Q: The target, a response regulator receiver domain-containing protein from Oceanospirillales, has this sequence: MTHLLLIDDDQDLRTMLSMLLNRENYQVTQVSGVDAGLQTLIKHNDIQLVITDIMMPDKTGVEGIPEILKKRPNIKILAISGGGRTLDKGFSLQSARLVGAHALLEKPFSKEQLLSTIKKLLNT

The starting antibody Fv, with heavy chain (HC) and light chain (LC) each numbered sequentially, is: VH: QVQLQQPGAELVKPGTSMKLSCKASGYTFNGFSPHWVKQRPGQGLEWIGMIAGFLDLAKYNENFKSKATLTVDKSSSTAYMQFSSLTSEDSAVYYCVRRRKRSSSKGPYFYYWGQGTTLTVSS VL: DIVLTQSPASLAVSLGQRATISCRASESVYEDDENYFHWYQQKPGQPPKLLIFRGTYRASGIPVRFSGSGSRTDFTLTINPVEADDVATYYCHQNVSIPHTFGSGTKLEIK

In silico complex, binder last:
């Protein structure tokens, strides 16, 4: 069972995404911030993919991605953007790519977009 | 500017099925997860569940999972709660509720409340 | 389910005095350096209104005479000084776990 790390400060969204991913036979560990995510990566060497929100208050995903890659250079990173009204889509993609994210999904995204993106990342 | 619009009252007979509506305006509905809360007269508040509109996925309080079904109509920006079979125990005020849009994790929780629908189930 | 026990059930306070409302959770509401705990005010015929979120932060537009304190299992809402507009029922709320739960409420009156 492929193990994913989900980093998002939105508890409601974490709960819903974890439920969806568990039904698709992924093991999901949830945390609310980057620092907890880094501690989790130390504890669990079987995590293959990190899904992280970009817009988080204490440490953003833009700040967190380099730290994750420093600890786990080969891990795959899917960045989630907050959406069009608060961020330019082009800016979010450019920022995520610059800091090392392997893929980006802009909210709102579909179940199919999420699952297909995860499958692509895990196969590369 | 963000509003959650609910009918003020609904009167229904026991044993019927019905749908309560919550129409959202002033934001992109698909980006937020509306919640539903029940309040019986003279009693406290009870969380029913939530739906992530863009995932079309709902999570329920166990006490309500056989009673209520949460759905979203994205084209009209309307959330619905449908009752399977109404009893007098379902008479209450029902609120739809959402978080303030998060651009900071320390933002308020359950900031926007609808005015509530008073549901009366009466023979 | 996490049970929130509010006390007192009702409280009468003179104008200008301090009101203190307690809420105790049956389990910690603290996770990842945050308390998932909130306070609401409800006046008759109106929906609840958010006062305090995450234990201690005032919502936008809430006067400084409302303050929240506490962590993990024990939380306090303080209203100082009490004004006539504060006559309402106050509820605590946790969202650290599903289902969300609320306290049974504290009715504040002016004596």
């Amino acid at each position: 069972m492929t193990h994913l790390l989900l980093i998002d400060d939105d508890q409601d969204l974490r709960t819903m995404l974890s439920m969806l991913l568990n039904r698709e036979n992924y093991q999901v560990t949830q945390v609310s911030g980057v620092d907890a995510g880094l501690q989790t990566l130390i504890k669990h060497n079987d995590i293959q993919l990190v899904i992280t929100d970009i817009m988080m208050p204490d440490k953003t995903g833009v700040e967190g991605i380099p730290e994750i890659l420093k600890k786990r250079p080969n891990i795959k990173i899917l960045a989630i953007s907050g959406g069009g009204r608060t961020l330019d889509k082009g800016f979010s993609l450019q920022s995520a790519r610059l800091v090392g994210a392997h893929a980006l999904l802009e909210k709102p995204f579909s179940k199919e977009q999420l699952l297909s993106t995860i499958k692509k990342l895990l196969n590369t | 500017q963000v509003q959650l619009q609910q009918p003020g009252a609904e009167l229904v007979k026991p044993g019927t099925s019905m749908k309560l509506s919550c129409k959202a305006s002033g934001y992109t509905f698909n980006g937020f997860s509306p919640h539903w809360v029940k309040q019986r007269p003279g009693q406290g508040l009870e969380w029913i569940g939530m739906i992530a509109g863009f995932l079309d996925l709902a999570k329920y309080n166990e006490n309500f999972k056989s009673k209520a079904t949460l759905t979203v109509d994205k084209s009209s920006s309307t959330a619905y709660m449908q009752f399977s079979s109404l009893t007098s125990e379902d008479s209450a005020v029902y609120y739809c509720v959402r978080r303030r849009k998060r651009s900071s994790s320390k933002g308020p929780y359950f900031y926007y409340w609808g005015q509530g629908t008073t549901l009366t189930v009466s023979s | 389910d996490i049970v929130l026990t509010q006390s007192p059930a009702s409280l009468a306070v003179s104008l200008g005095q301090r009101a203190t409302i307690s809420c105790r959770a049956s389990e910690s509401v603290y996770e990842d350096d945050e308390n998932y705990f909130h306070w609401y005010q409800q006046k008759p015929g109106q929906p609840p209104k958010l006062l305090i979120f995450r234990g201690t932060y005032r919502a936008s537009g809430i006067p400084v005479r409302f303050s929240g304190s506490g962590s993990r299992t024990d939380f306090t809402l303080t209203i100082n000084p009490v004004e006539a507009d504060d006559v309402a029922t106050y509820y605590c709320h946790q969202n650290v776990s599903i289902p969300h739960t609320f306290g049974s409420g504290t009715k504040l009156e002016i004596k």

Where do they meet?

A: At the target's acidic Asp9, Asp10 and Asp12, nearby Gln11 and Ser32, and a hydrophobic patch including Met16, Leu20 and Phe109. All structures and binding effects here are model predictions, and experiments might disagree.

Q: HC Leu57 lies against target Met16 and Leu20. What does leucine 57 to arginine do?

A: Predicted affinity is lower, with no reliable pose. A charge probably suits this greasy patch poorly.

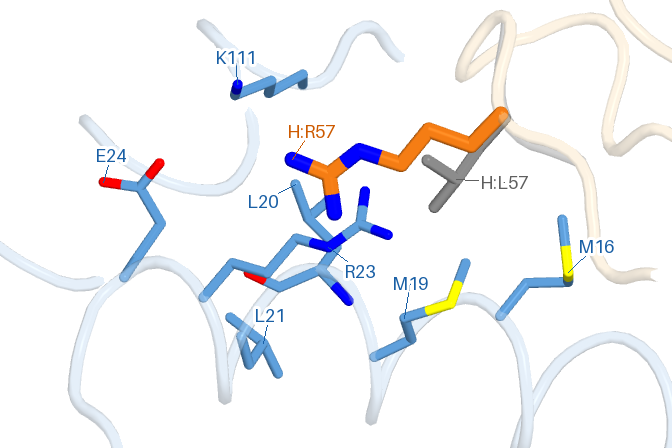
HC leucine 57 to arginine, overlaid on the parent's pose near target Met16 and Leu20, with the old side chain gray, the new orange and the target blue. In every panel, a dashed line is a polar contact in that particular model; the text goes by what most predictions agree on, which may be fewer bonds.

Q: HC Ser105 hydrogen-bonds to target Asp9. And serine 105 to asparagine?

A: Predicted affinity is about the same. Asn105 rests on target Pro57 instead, suggesting the Asp9 bonds are replaceable. The parent sequence stays.

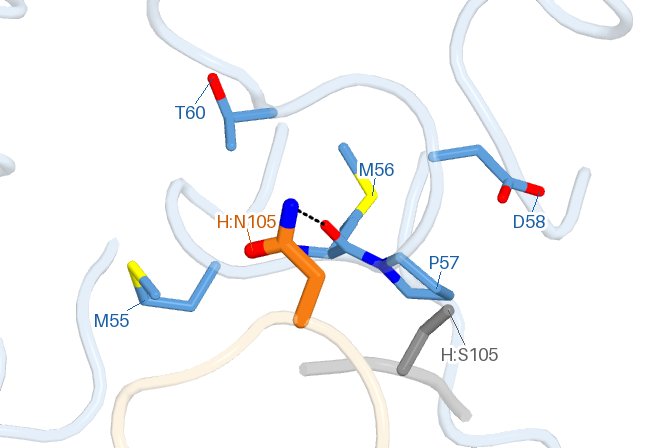
HC serine 105 to asparagine near target Pro57, with the parent overlaid on the new pose.

Q: Next come HC lysine 59 to threonine, LC aspartate 32 to asparagine and LC tyrosine 36 to phenylalanine. The originals contact target Met19, Ser32 and Gln11, respectively.

A: Predicted affinity hardly moves, so none is kept. All three retain their partners. Thr59 adds target Met16 and HC Lys106 pairs with target Asp58, while Asn32 loses a backbone hydrogen bond, so the changes may cancel.

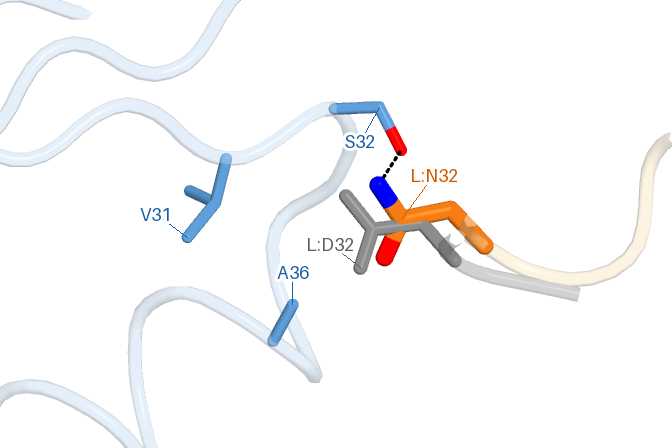
LC aspartate 32 to asparagine beside target Ser32.

Q: What about HC lysine 59 to phenylalanine alone, at that Met19 contact?

A: This variant has lower predicted affinity and an uncertain pose. Since threonine seems tolerated, the rigid ring may be too bulky.

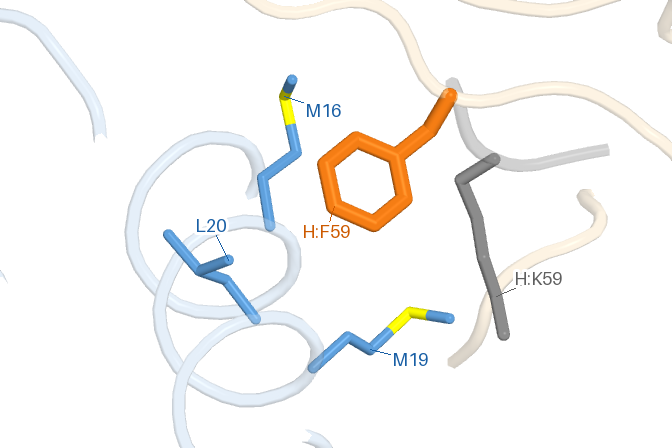
HC lysine 59 to phenylalanine near target Met16 and Met19.

Q: HC Leu55 touches target Leu17, HC Arg99 pairs with Asp10, and LC Asp32 bonds to Ser32. Suppose leucine 55 goes to phenylalanine, arginine 99 to leucine and aspartate 32 to glycine?

A: Predicted affinity is lower, and no dependable pose emerges. Removing a salt bridge and a hydrogen-bonding side chain could explain it, though no mutation is isolated.

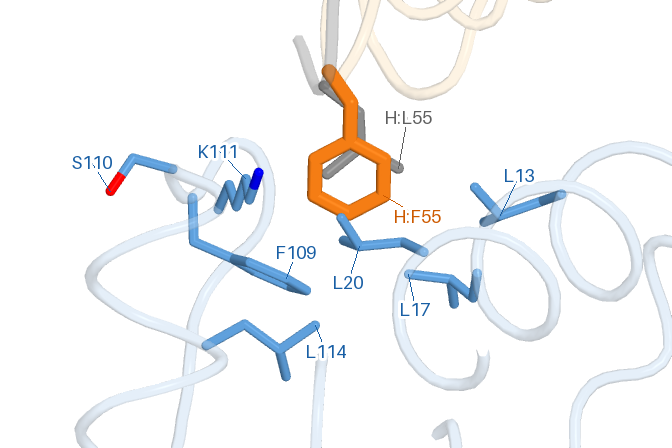
HC leucine 55 to phenylalanine near target Leu17 and Phe109.

Q: Consider HC alanine 52 to tyrosine, HC lysine 101 to isoleucine and LC asparagine 95 to leucine. Ala52 touches target Met16, Lys101 has no steady partner, and Asn95 bonds to Gln11.

A: The result is lower predicted affinity, without a trustworthy pose. Tyrosine may crowd Met16, and leucine's side chain cannot hydrogen-bond.

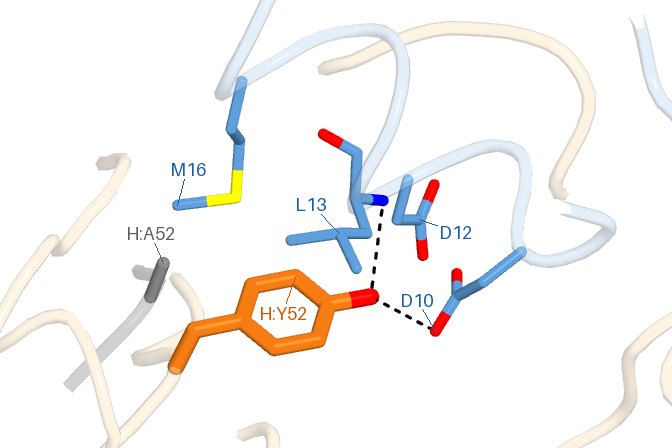
HC alanine 52 to tyrosine near target Leu13 and Met16.

Q: How about HC glycine 31 to alanine, HC phenylalanine 54 to serine and LC glutamate 34 to isoleucine? Only Phe54 has steady contacts, with target Leu13, Pro108 and Phe109.

A: Predicted affinity is much higher, making this the parent sequence. Ser54 only grazes target residues 108 to 111, and the other two still lack steady partners, so contacts don't explain the gain. Removing the ring might relieve crowding, or losing glutamate might ease repulsion from the acidic site.

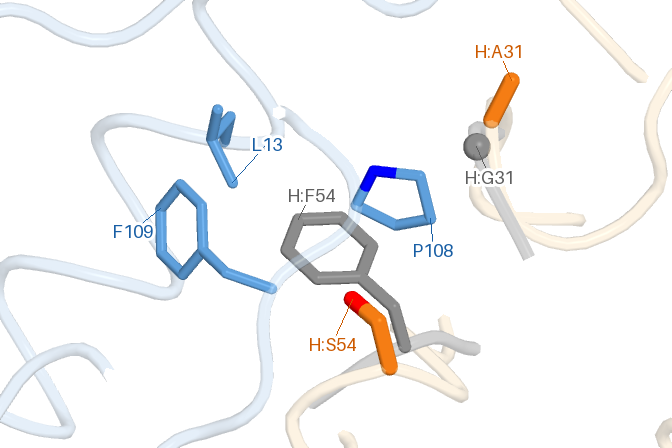
HC phenylalanine 54 to serine and glycine 31 to alanine, with target Leu13, Pro108 and Phe109.

Q: From there, take HC serine 54 to leucine, LC aspartate 32 to tyrosine and LC isoleucine 98 to valine. Ser54 skims that loop, Asp32 bonds to target Ser32, and Ile98 brushes Thr15.

A: Predicted affinity is far lower, and the pose is unresolved. Added bulk at HC 54 or LC 32 is a plausible cause.

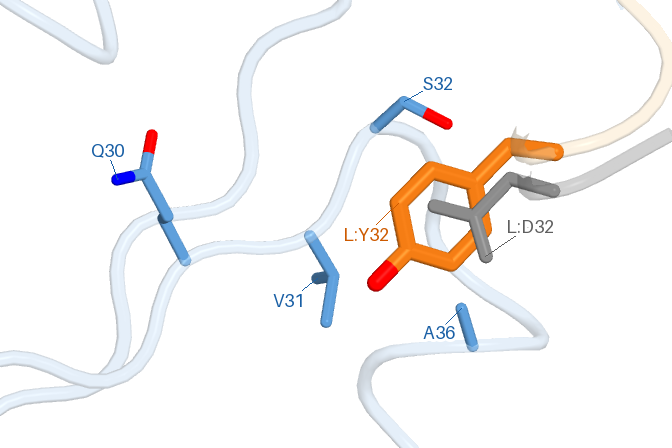
LC aspartate 32 to tyrosine near target Val31, Ser32 and Ala36.

Q: HC Arg99 now forms salt bridges with target Asp10 and Asp12. What follows from arginine 99 to lysine?

A: Higher predicted affinity, and a new parent sequence. Lysine keeps both bridges. HC Arg102 gains contact with target Met55, although HC His35 and Tyr109 lose hydrogen bonds to Asp12. The smaller charged tip may fit better between the aspartates.

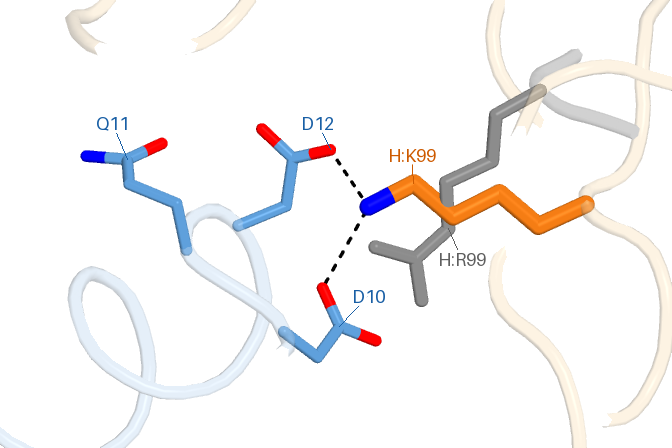
HC arginine 99 to lysine beside target Asp10 and Asp12.

Q: In the LC, Ile34 grazes target Asp9 and Ser32, Asn95 Gln11 and Asp12, and Ser97 Gln11. What of isoleucine 34 to leucine, asparagine 95 to tyrosine and serine 97 to lysine?

A: Together they give lower predicted affinity. Leu34 reaches target Pro57, Tyr95 bonds through its backbone to Gln11, and Lys97 finds no steady partner. The pose shifts and HC Arg102 loses salt bridges to target Asp8 and Asp9, probably outweighing those gains.

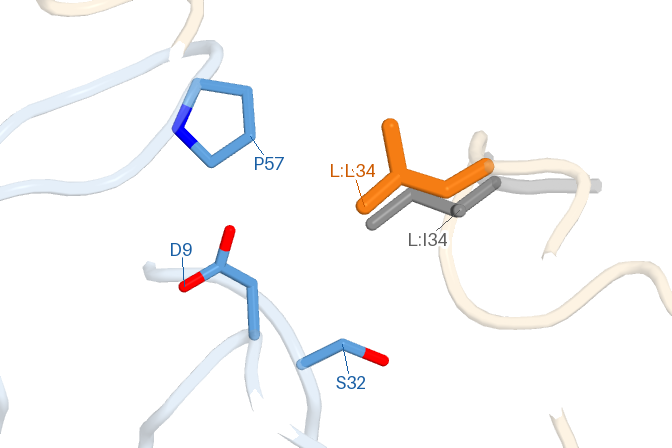
LC isoleucine 34 to leucine near target Asp9, Ser32 and Pro57.

Q: And HC leucine 57 to aspartate, HC lysine 99 to proline and LC isoleucine 34 to valine? Leu57 covers target Met16, Met19 and Leu20, Lys99 bridges Asp10 and Asp12, and Ile34 makes only glancing contact.

A: Predicted affinity is much lower, with no credible pose. A charge again faces the hydrophobic patch, and proline cannot form salt bridges; either could be responsible.

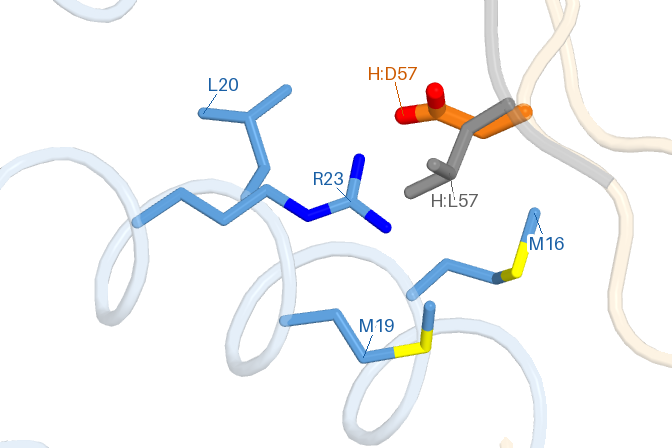
HC leucine 57 to aspartate, overlaid on the parent's pose near target Met16, Met19 and Leu20.

Q: HC Ala52 now just brushes target Met16, HC Lys106 has no steady contact, and LC Glu31 pairs with Arg14. What happens with alanine 52 to aspartate, lysine 106 to serine and glutamate 31 to phenylalanine?

A: Predicted affinity is higher, and this becomes the parent sequence. Asp52 presses on target Met16 and forms a salt bridge with Lys107, Phe31 lies across Arg14, Val31 and Ser32, and Ser106 grazes Pro57. HC Ser104 also gains bonds to target Asp88. The new charge pair and broader packing probably repay the lost Arg14 bridge, though individual shares are unknown.

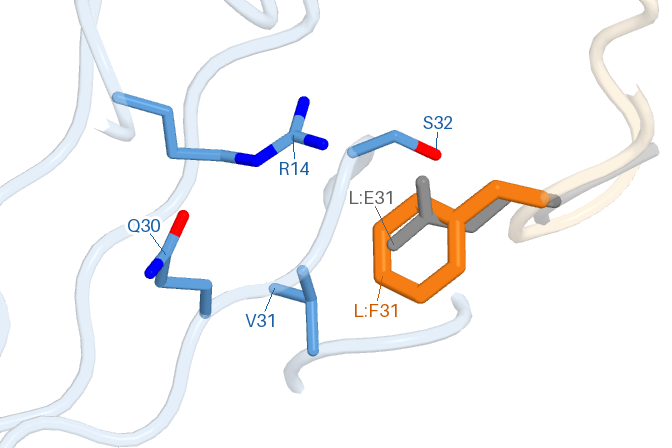
LC glutamate 31 to phenylalanine beside target Arg14, Val31 and Ser32.

Q: Then HC threonine 28 to leucine, HC serine 105 to glycine and LC valine 96 to histidine? Thr28 rests on target Pro108, Ser105 skims Pro57 and Asp88, and Val96 skims Gln11.

A: This variant's predicted affinity is far lower. His96 bonds through its backbone to target Gln11, but Leu28 and Gly105 hold nothing steadily, and HC Ser54 loses its hold on target Pro108 and Phe109. Loosening that edge may be costly.

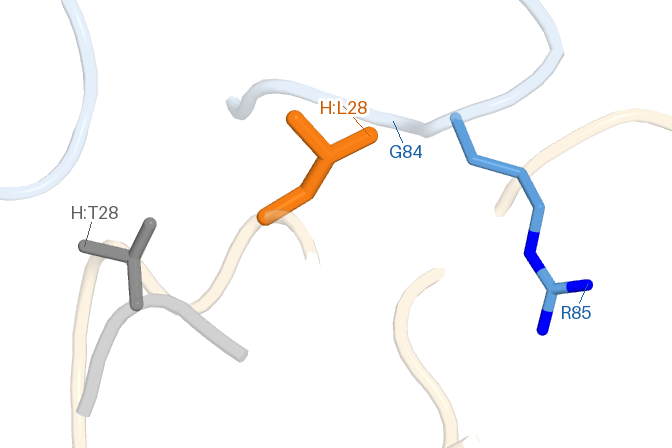
HC threonine 28 to leucine with target Gly84 and Arg85, the parent overlaid on the new pose.

Q: In the HC, Asn30 touches target Pro108, Ser33 has no steady partner, and Lys101 grazes the Gly83 loop. What about asparagine 30 to proline, serine 33 to isoleucine and lysine 101 to leucine?

A: Predicted affinity comes out lower. Pro30 keeps target Pro108, Ile33 brushes Leu13 and Met16, and Leu101 stays marginal. HC Ser54, Arg102 and Ser104 lose contacts with target Pro108, Asp53 and Asp88, respectively, perhaps because the loops are displaced.

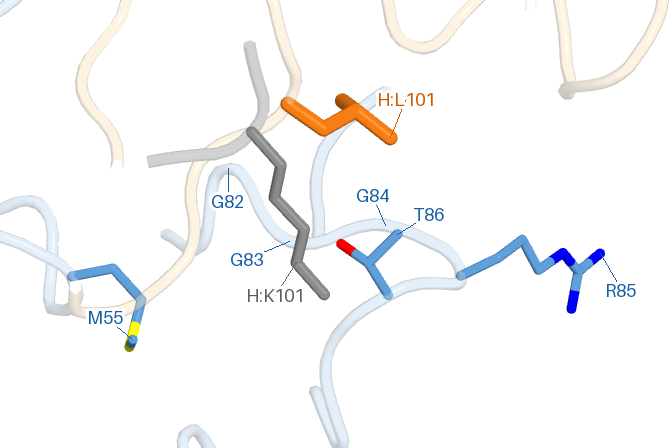
HC lysine 101 to leucine near target Gly82, Gly83 and Arg85.

Q: Which design is best overall?

A: The one carrying HC Ala31, Asp52, Ser54, Lys99 and Ser106 with LC Phe31 and Ile34. Its modelled interface is confident, and its predicted affinity is much higher than at the start: VH: QVQLQQPGAELVKPGTSMKLSCKASGYTFNAFSPHWVKQRPGQGLEWIGMIDGSLDLAKYNENFKSKATLTVDKSSSTAYMQFSSLTSEDSAVYYCVRKRKRSSSSGPYFYYWGQGTTLTVSS VL: DIVLTQSPASLAVSLGQRATISCRASESVYFDDINYFHWYQQKPGQPPKLLIFRGTYRASGIPVRFSGSGSRTDFTLTINPVEADDVATYYCHQNVSIPHTFGSGTKLEIK

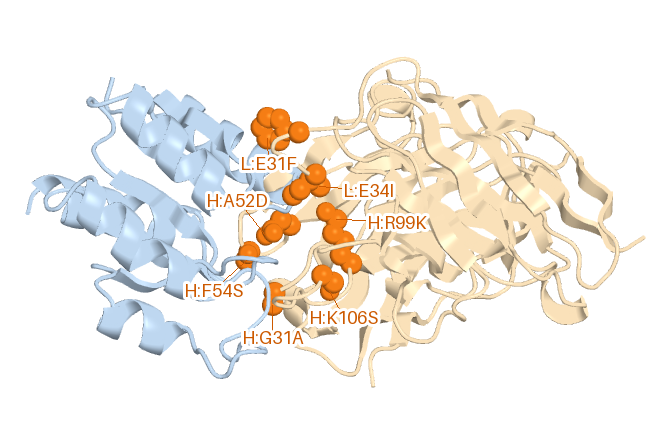
The final complex, target pale blue and binder pale orange, with changed side chains as orange spheres.

Q: What does this target want from a binder?

A: The predictions favor positive charges at its acidic cluster: HC Lys99 for Asp10 and Asp12, and HC Arg102 for Asp8, Asp9 and Asp53. They favor hydrophobic HC Met50, Leu55 and Leu57 over the patch around Met16 and Leu20. With less certainty, they favor an acid at HC 52 for target Lys107, a small polar residue at HC 54 beside Pro108, an aromatic at LC 31 against Arg14, and a compact hydrogen-bonding residue at LC 32 for Ser32.

They disfavor charge at HC 57 and a bulky ring at HC 59. Judging from combined mutations, it also seems best to avoid uncharged residues at HC 99 and changes that dislodge HC Ser54 or Arg102.